The binder covers a mostly β-strand face of a DUF1902 domain-containing protein from Pelistega, where exposed aliphatic side chains lie among acidic ones. Every structure and binding effect here is inferred by computation, not observed.

Target: MFKYRVGLPFWRSLARMGITLSVMIEVLHDNEANVFVVTSPNLHGLIVEASDIKALLHEIHSSIDELLYEELSHQVNVNIKIAGVAYV

Starting nanobody: QVQLVESGGGLVQAGGSLRLSCAASGSISGVIRMGWYRQAPGKQRELVAAIYSNGRIKYADSVKGRFTISRDNAKNTVYLQMNSLKPGDTAVYYCNLLQNLDGRFTKYWGQGTQVTVSS

Co-folded model of the target and the binder:
């Protein structure tokens, strides 16, 4: 299935046509805060934190949907790719 | 490198208020979270409040409704307004900053400021 990265030229038009969007994430484990933090290099404003993986996954999907809806005013199909994992 | 300077701690009566400040300076691009942690004697350090670069705010349950975190972007300063203070809020309060530079995450700590709440 064809996937198009958020932020590349024409990505909004392709999303309107039903093309699956690709969102890259970076996952950080902050041991002192006992939390996972997720950011995205291509979906600006995506910042999510949760103390367990199940909650983290829910928050990632919910936050991506909210940010993309704010940008596009319609629901879109999203594929999430992990760009990196880190500890602090 | 990032430097954090905390101020505003001190001794206060129960029910009183304090306002903590934390000014960030140096190489401050890529800041994604600033916040306050506290550590009381014999306890683990705990998150008190955090503000994220996207505007999201998180509070510890024990301080919700009493503490307010805010940010002055022009001064790169975060504030913690602490109202209705209780003896259990007595701790060293540390400013913390989380930075992301192209996938390289770094965390910085201030030296801490003592808050003492007397009964």
């Amino acid at each position: 299935m064809f996937k198009y990265r958020v932020g590349l030229p024409f990505w909004r038009s392709l999303a309107r046509m039903g093309i699956t969007l690709s969102v890259m994430i970076e996952v950080l484990h902050d041991n002192e805060a006992n939390v996972f933090v997720v950011t995205s290099p291509n979906l600006h404003g995506l910042i999510v934190e949760a103390s367990d993986i199940k909650a983290l996954l829910h928050e990632i999907h919910s936050s991506i949907d909210e940010l993309l809806y704010e940008e596009l005013s319609h629901q879109v199909n999203v594929n999430i790719k992990i760009a990196g994992v880190a500890y602090v | 490198q990032v430097q954090l300077v905390e101020s505003g701690g001190g001794l206060v009566q129960a029910g009183g208020s304090l306002r903590l400040s934390c000014a960030a300076s140096g190489s401050i691009s890529g800041v994604i979270r600033m916040g306050w942690y506290r550590q009381a004697p014999g306890k683990q350090r705990e998150l008190v409040a955090a503000i994220y670069s996207n505007g999201r705010i998180k509070y510890a349950d024990s301080v919700k409704g009493r503490f307010t975190i805010s940010r002055d972007n022009a001064k790169n300063t975060v504030y913690l307004q602490m109202n209705s203070l209780k003896p259990g809020d007595t701790a060293v309060y540390y400013c913390n900053l989380l930075q992301n530079l192209d996938g390289r995450f770094t965390k910085y700590w201030g030296q801490g400021t003592q808050v003492t709440v007397s009964s």

Numbering runs sequentially along each chain rather than by an antibody scheme. Mutations are always in the binder, and target residues are marked as such. Each mutant builds on the best design so far.

The first mutant combines Y52→F in CDR2 with G103→P in CDR3. Y52 rests against target I47 and E49, while G103 grazes target E26. Judged against the starting design, the predicted hold is looser, and both are dropped. F52 keeps the same partners, but N100 loses its hydrogen bond to target E26 and D102 approaches that like charge. Proline may distort the loop, though its effect is not isolated.

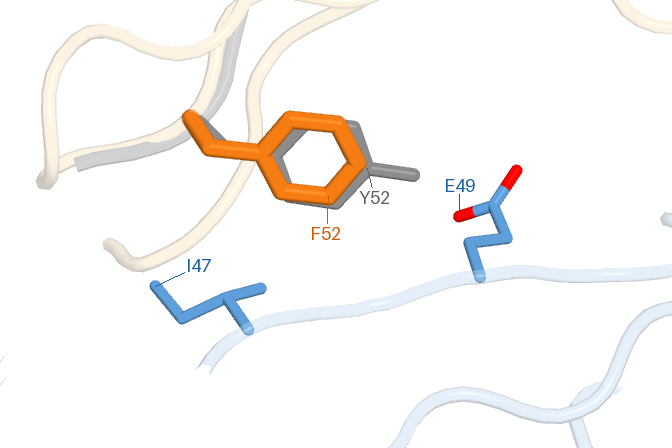
Y52→F beside target I47 and E49, with the old side chain gray, the new one orange and target residues blue. Here and below, any dashes link polar atoms that lie close in one sampled model; a bond that most other predictions lack is treated as absent in the text.

Y52→F returns with R56→N in CDR2 and F105→Y in CDR3. R56 forms a salt bridge with target E59 and a hydrogen bond to target S63; F105 lies against target E26, L28 and A86. The complex is predicted to form more readily, and all three carry forward. N56 has no lasting partner, while Y105 keeps target L28 and hydrogen-bonds to target E26 and T39. Its hydroxyl plausibly suits this polar edge, but the credit is shared.

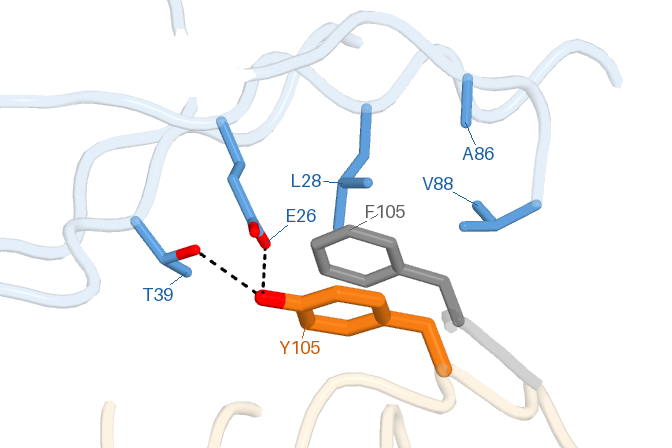
F105→Y with target E26, L28, T39, A86 and V88.

Next come F52→W, L98→I and Y105→N. F52 touches target I47 and E49, L98 in CDR3 meets target V37, and Y105 spans target E26, L28 and T39. With these in the sequence, expected affinity is much lower. No reliable binding mode emerges, so crowding at 52, branching at 98 and the missing ring at 105 all remain suspects.

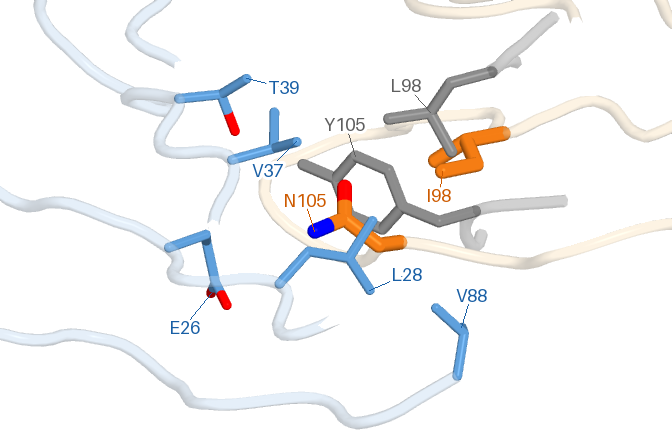
Y105→N and L98→I with target E26, L28, V37, T39 and V88.

I32→T changes a CDR1 residue that leans on target I47. Computed outcome: it greatly destabilizes the complex. The binder has no dependable placement, perhaps because the smaller, polar threonine supports the loop and its hydrophobic contact poorly.

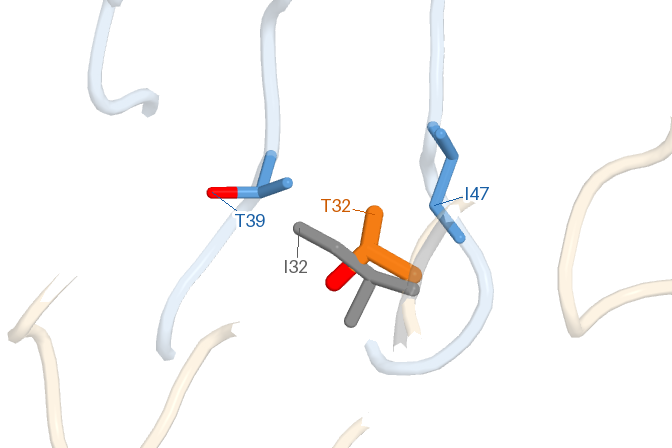
I32→T near target T39 and I47.

K58→R alters a CDR2 lysine that lies along target E49, hydrogen-bonds to its backbone and pairs with target E59. If tested, it should come out behind the best design so far. R58 forms a salt bridge with target E49 instead, and binder Y37 loses its hydrogen bond there. Charge alone seems insufficient; lysine's shape may fit this network better.

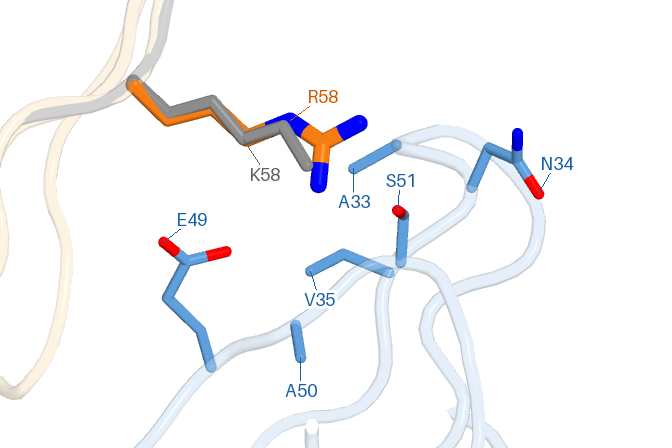
K58→R, with the old binder overlaid on the new pose, near target A33, N34, V35, E49, A50 and S51.

L98→K replaces the leucine touching target V37. Against the best design so far, the modelled hold is far looser. No clear pose remains. Although the target is acidic, this spot is hydrophobic, and burying a charge here is probably costly.

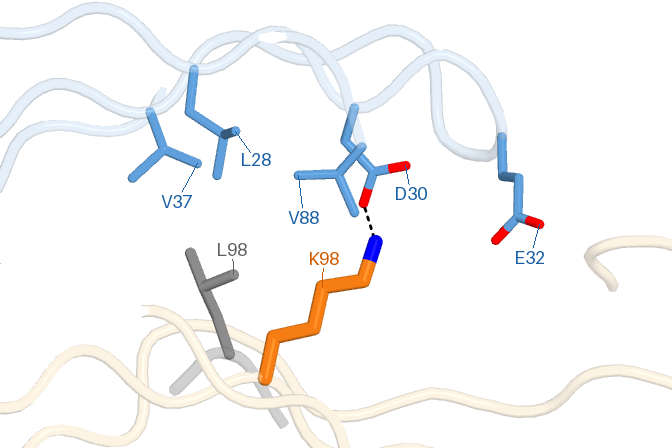
L98→K among target L28, D30, E32, V37 and V88.

F52→S and N54→L both change CDR2. F52 covers target I47 and E49, while N54 touches target G45 and I47 and hydrogen-bonds to the G45 backbone. The complex is predicted to form far less readily, and its arrangement is uncertain. Serine offers little nonpolar surface and leucine cannot make that side-chain bond, so either could be responsible.

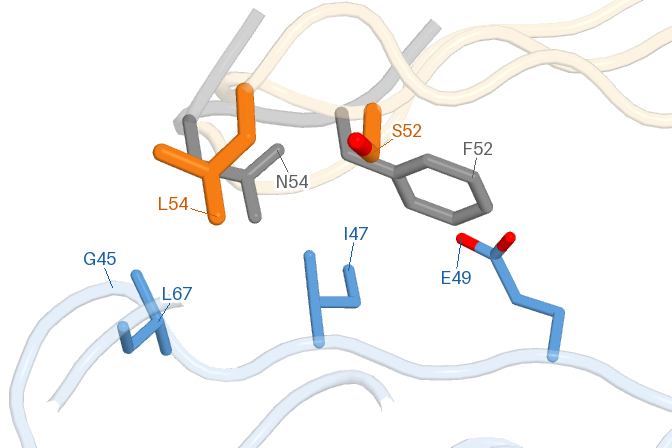
N54→L and F52→S with target G45, I47, E49 and L67.

Another CDR2 mutant carries F52→Y, I57→A and K58→N. F52 sits on target I47 and E49, I57 has no steady partner, and K58 links target E49 and E59. Once these are in place, computed affinity is lower. The binder shifts: Y52 also reaches target V37, but N58 only brushes target E49, which loses its bonds to binder R33 and Y37. Weakening that polar network may outweigh the added packing.

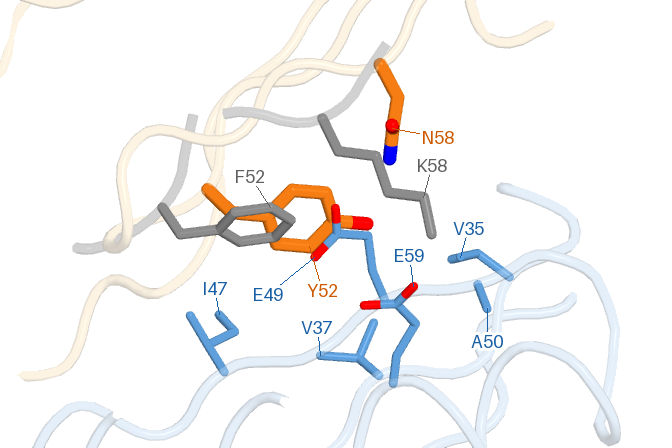
F52→Y and K58→N with target V35, V37, I47, E49, A50 and E59.

R33→P is paired with F52→L. R33 in CDR1 forms salt bridges with target D30 and E49; F52 contacts target I47 and E49. Predicted outcome: the complex is strongly destabilized. No trustworthy pose is found. Proline removes the charge and constrains the backbone, but this mutant alone cannot separate the two changes.

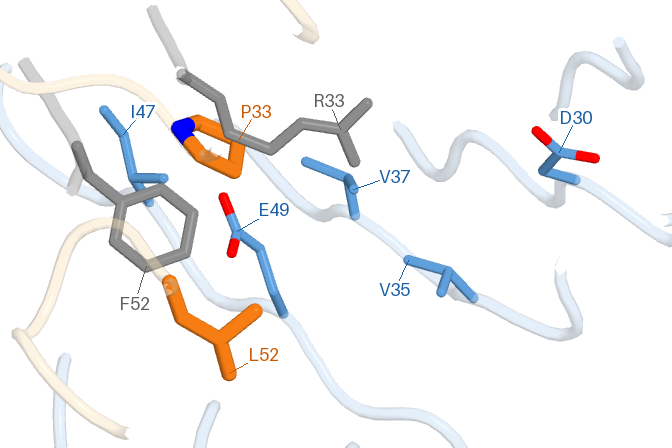
R33→P and F52→L with target D30, V35, V37, I47 and E49.

I32→W and N96→Y enlarge a residue against target I47 and a CDR3 residue skimming target D30. If tested, this mutant should fall far behind the best design so far. W32 meets target T39 instead, Y96 finds no stable partner, and binder R33 loses its salt bridge to target D30. The added bulk probably disturbs the fit.

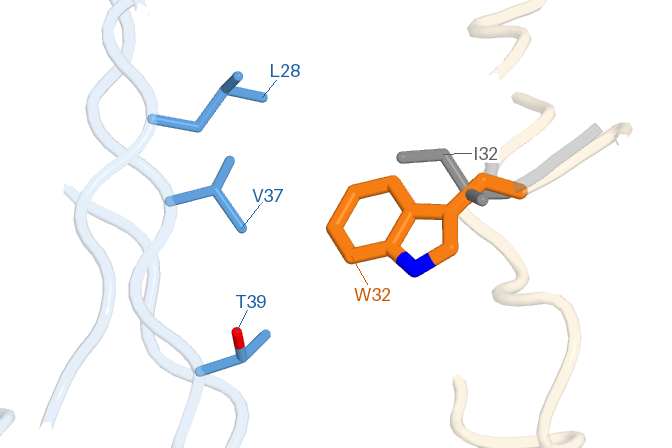
I32→W, with the old binder overlaid on the new pose, near target L28, V37 and T39.

F52→L now comes alone, replacing the ring over target I47 and E49. Relative to the best design so far, the predicted hold is firmer, and L52 is kept. It retains both partners and adds target V48, although binder N54 loses its bond to target G45. A medium-sized aliphatic side chain seems to fit this strand better than a ring. This also points to R33→P as the likely liability in the earlier pair.

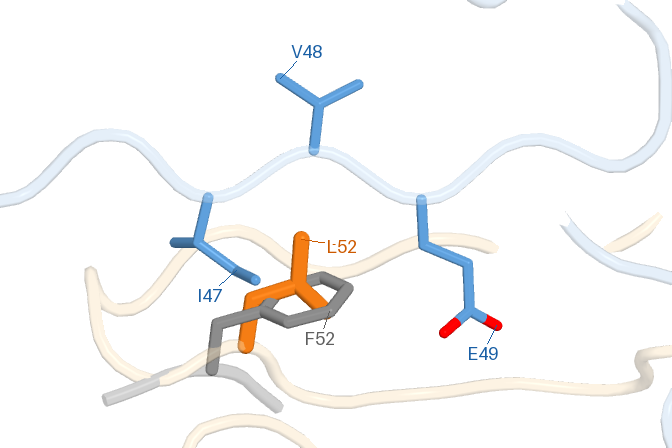
F52→L against target I47, V48 and E49.

A50→P in CDR2 accompanies K107→N in CDR3. A50 grazes target E49; K107 forms salt bridges with target D30 and E32 and touches target V88, including a backbone hydrogen bond. The complex is computed to form more readily, and both carry forward. N107 hydrogen-bonds to target D30 and E32. P50 still makes little contact, but framework L47 settles against target V35 and E49, and N54 regains its bond to target G45. The binder may sit better overall, though neither mutation can claim the gain alone.

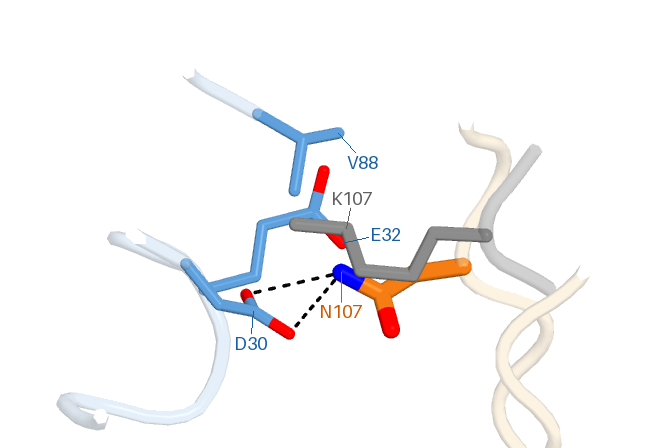
K107→N with target D30, E32 and V88.

I32→A, P50→V and N107→E follow. I32 lightly touches target V37 and I47, P50 skims target E49, and N107 bonds to target D30 and E32. With these changes, expected affinity is much lower. The binder's position is unresolved. Glutamate beside two acids is likely repulsive, and shrinking I32 may add to the cost.

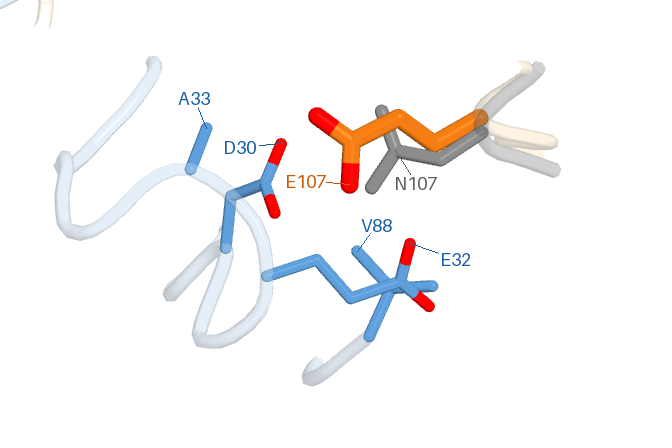
N107→E, overlaid on the earlier design's pose, near target D30, E32, A33 and V88.

The next mutant has S53→I, K58→N and N107→K. S53 in CDR2 brushes target I47, K58 pairs with target E59, and N107 bonds to target D30 and E32. Modelled outcome: the complex is greatly destabilized. K107 recovers its salt bridges and N58 bonds to the target E49 backbone, but I53 adds little, and the links to target E59 and G45 disappear. Earlier designs tolerated K107, so the CDR2 changes may matter more.

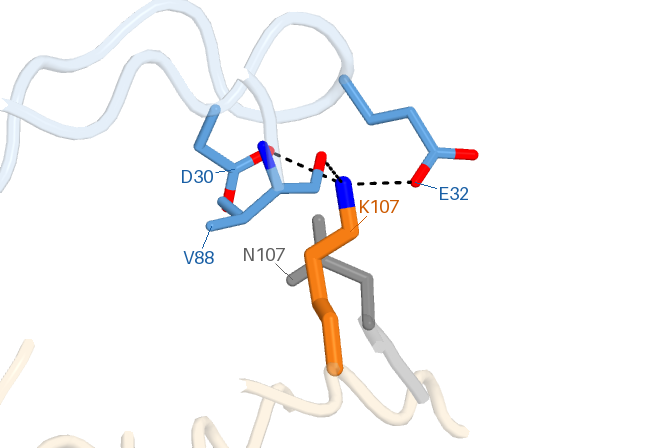
N107→K with target D30, E32 and V88.

Y105→G and N107→Q change CDR3, where Y105 now rests on target L28 and A86 and N107 engages target D30 and E32. If tested, the pair should finish well behind the best design so far. G105 scarcely reaches target L28 and V88; Q107 keeps target D30 and touches V88 but gives up E32. Losing the ring probably strips packing and loosens the loop, with glutamine's share unknown.

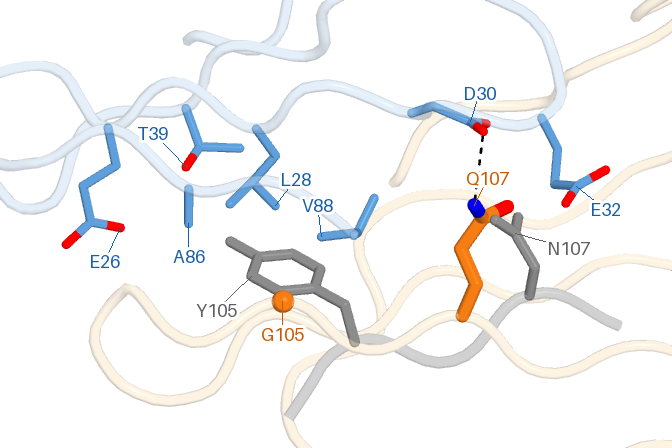
N107→Q and Y105→G with target E26, L28, D30, E32, T39, A86 and V88.

L52→Y, N54→F and N107→L come together. L52 contacts target I47 and V48, N54 bonds to the target G45 backbone, and N107 to target D30 and E32. Compared with the best design so far, the predicted hold is far looser, and no convincing pose forms. Both asparagines give way to side chains that cannot hydrogen-bond, and position 52 regains a ring; any of these could contribute.

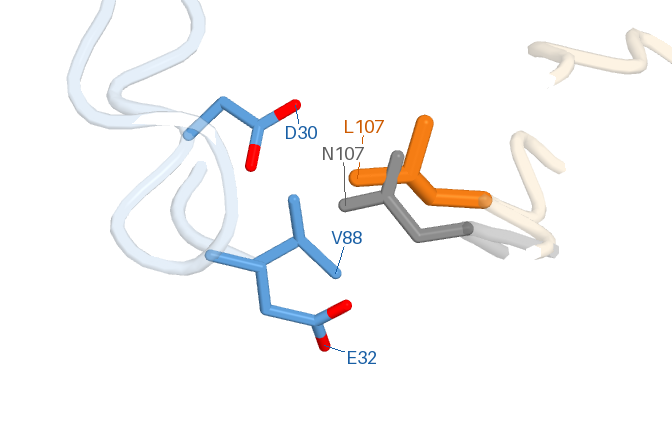
N107→L, overlaid on the earlier design's pose, near target D30, E32 and V88.

The best design overall carries A50→P, Y52→L, R56→N, F105→Y and K107→N. It is predicted to bind far better than the start, with a confidently modelled interface.

Final nanobody: QVQLVESGGGLVQAGGSLRLSCAASGSISGVIRMGWYRQAPGKQRELVAPILSNGNIKYADSVKGRFTISRDNAKNTVYLQMNSLKPGDTAVYYCNLLQNLDGRYTNYWGQGTQVTVSS

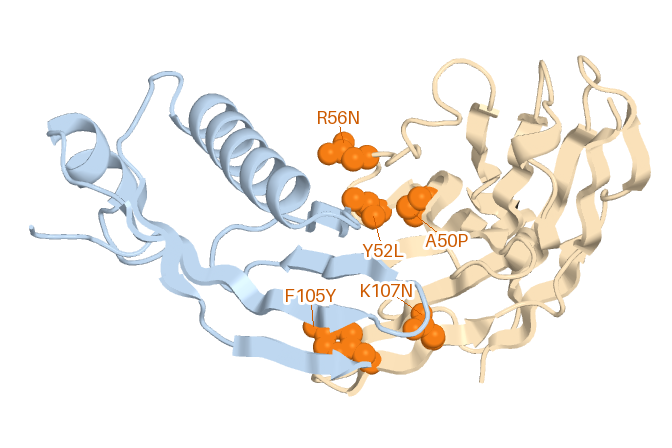
The whole final complex, with the target pale blue, the binder pale orange and side chains that differ from the start as orange spheres.

For this target, the predictions favor moderate hydrophobic side chains over the strands: L52 on target I47 and V48, L98 near target L28 and V37, and I32 at the margin. An aromatic residue at 105 covers target L28 and A86, while framework L47 meets target V35.

The acids favor precisely placed partners: R33 for target D30 and E49, Y37 for target E49, K58 for target E59, and N107 with W109 around target E32. N54 supplies a hydrogen bond to the target G45 backbone. Support for P50, N56, Y105 and N107 comes only from combined mutations.

The clearest things to avoid are threonine at 32, arginine at 58 and lysine at 98. Combined mutants also argue against proline at 33, a small residue at 105, and an acidic or nonpolar one at 107. Even on this acidic face, the predictions favor a good fit over extra positive charge.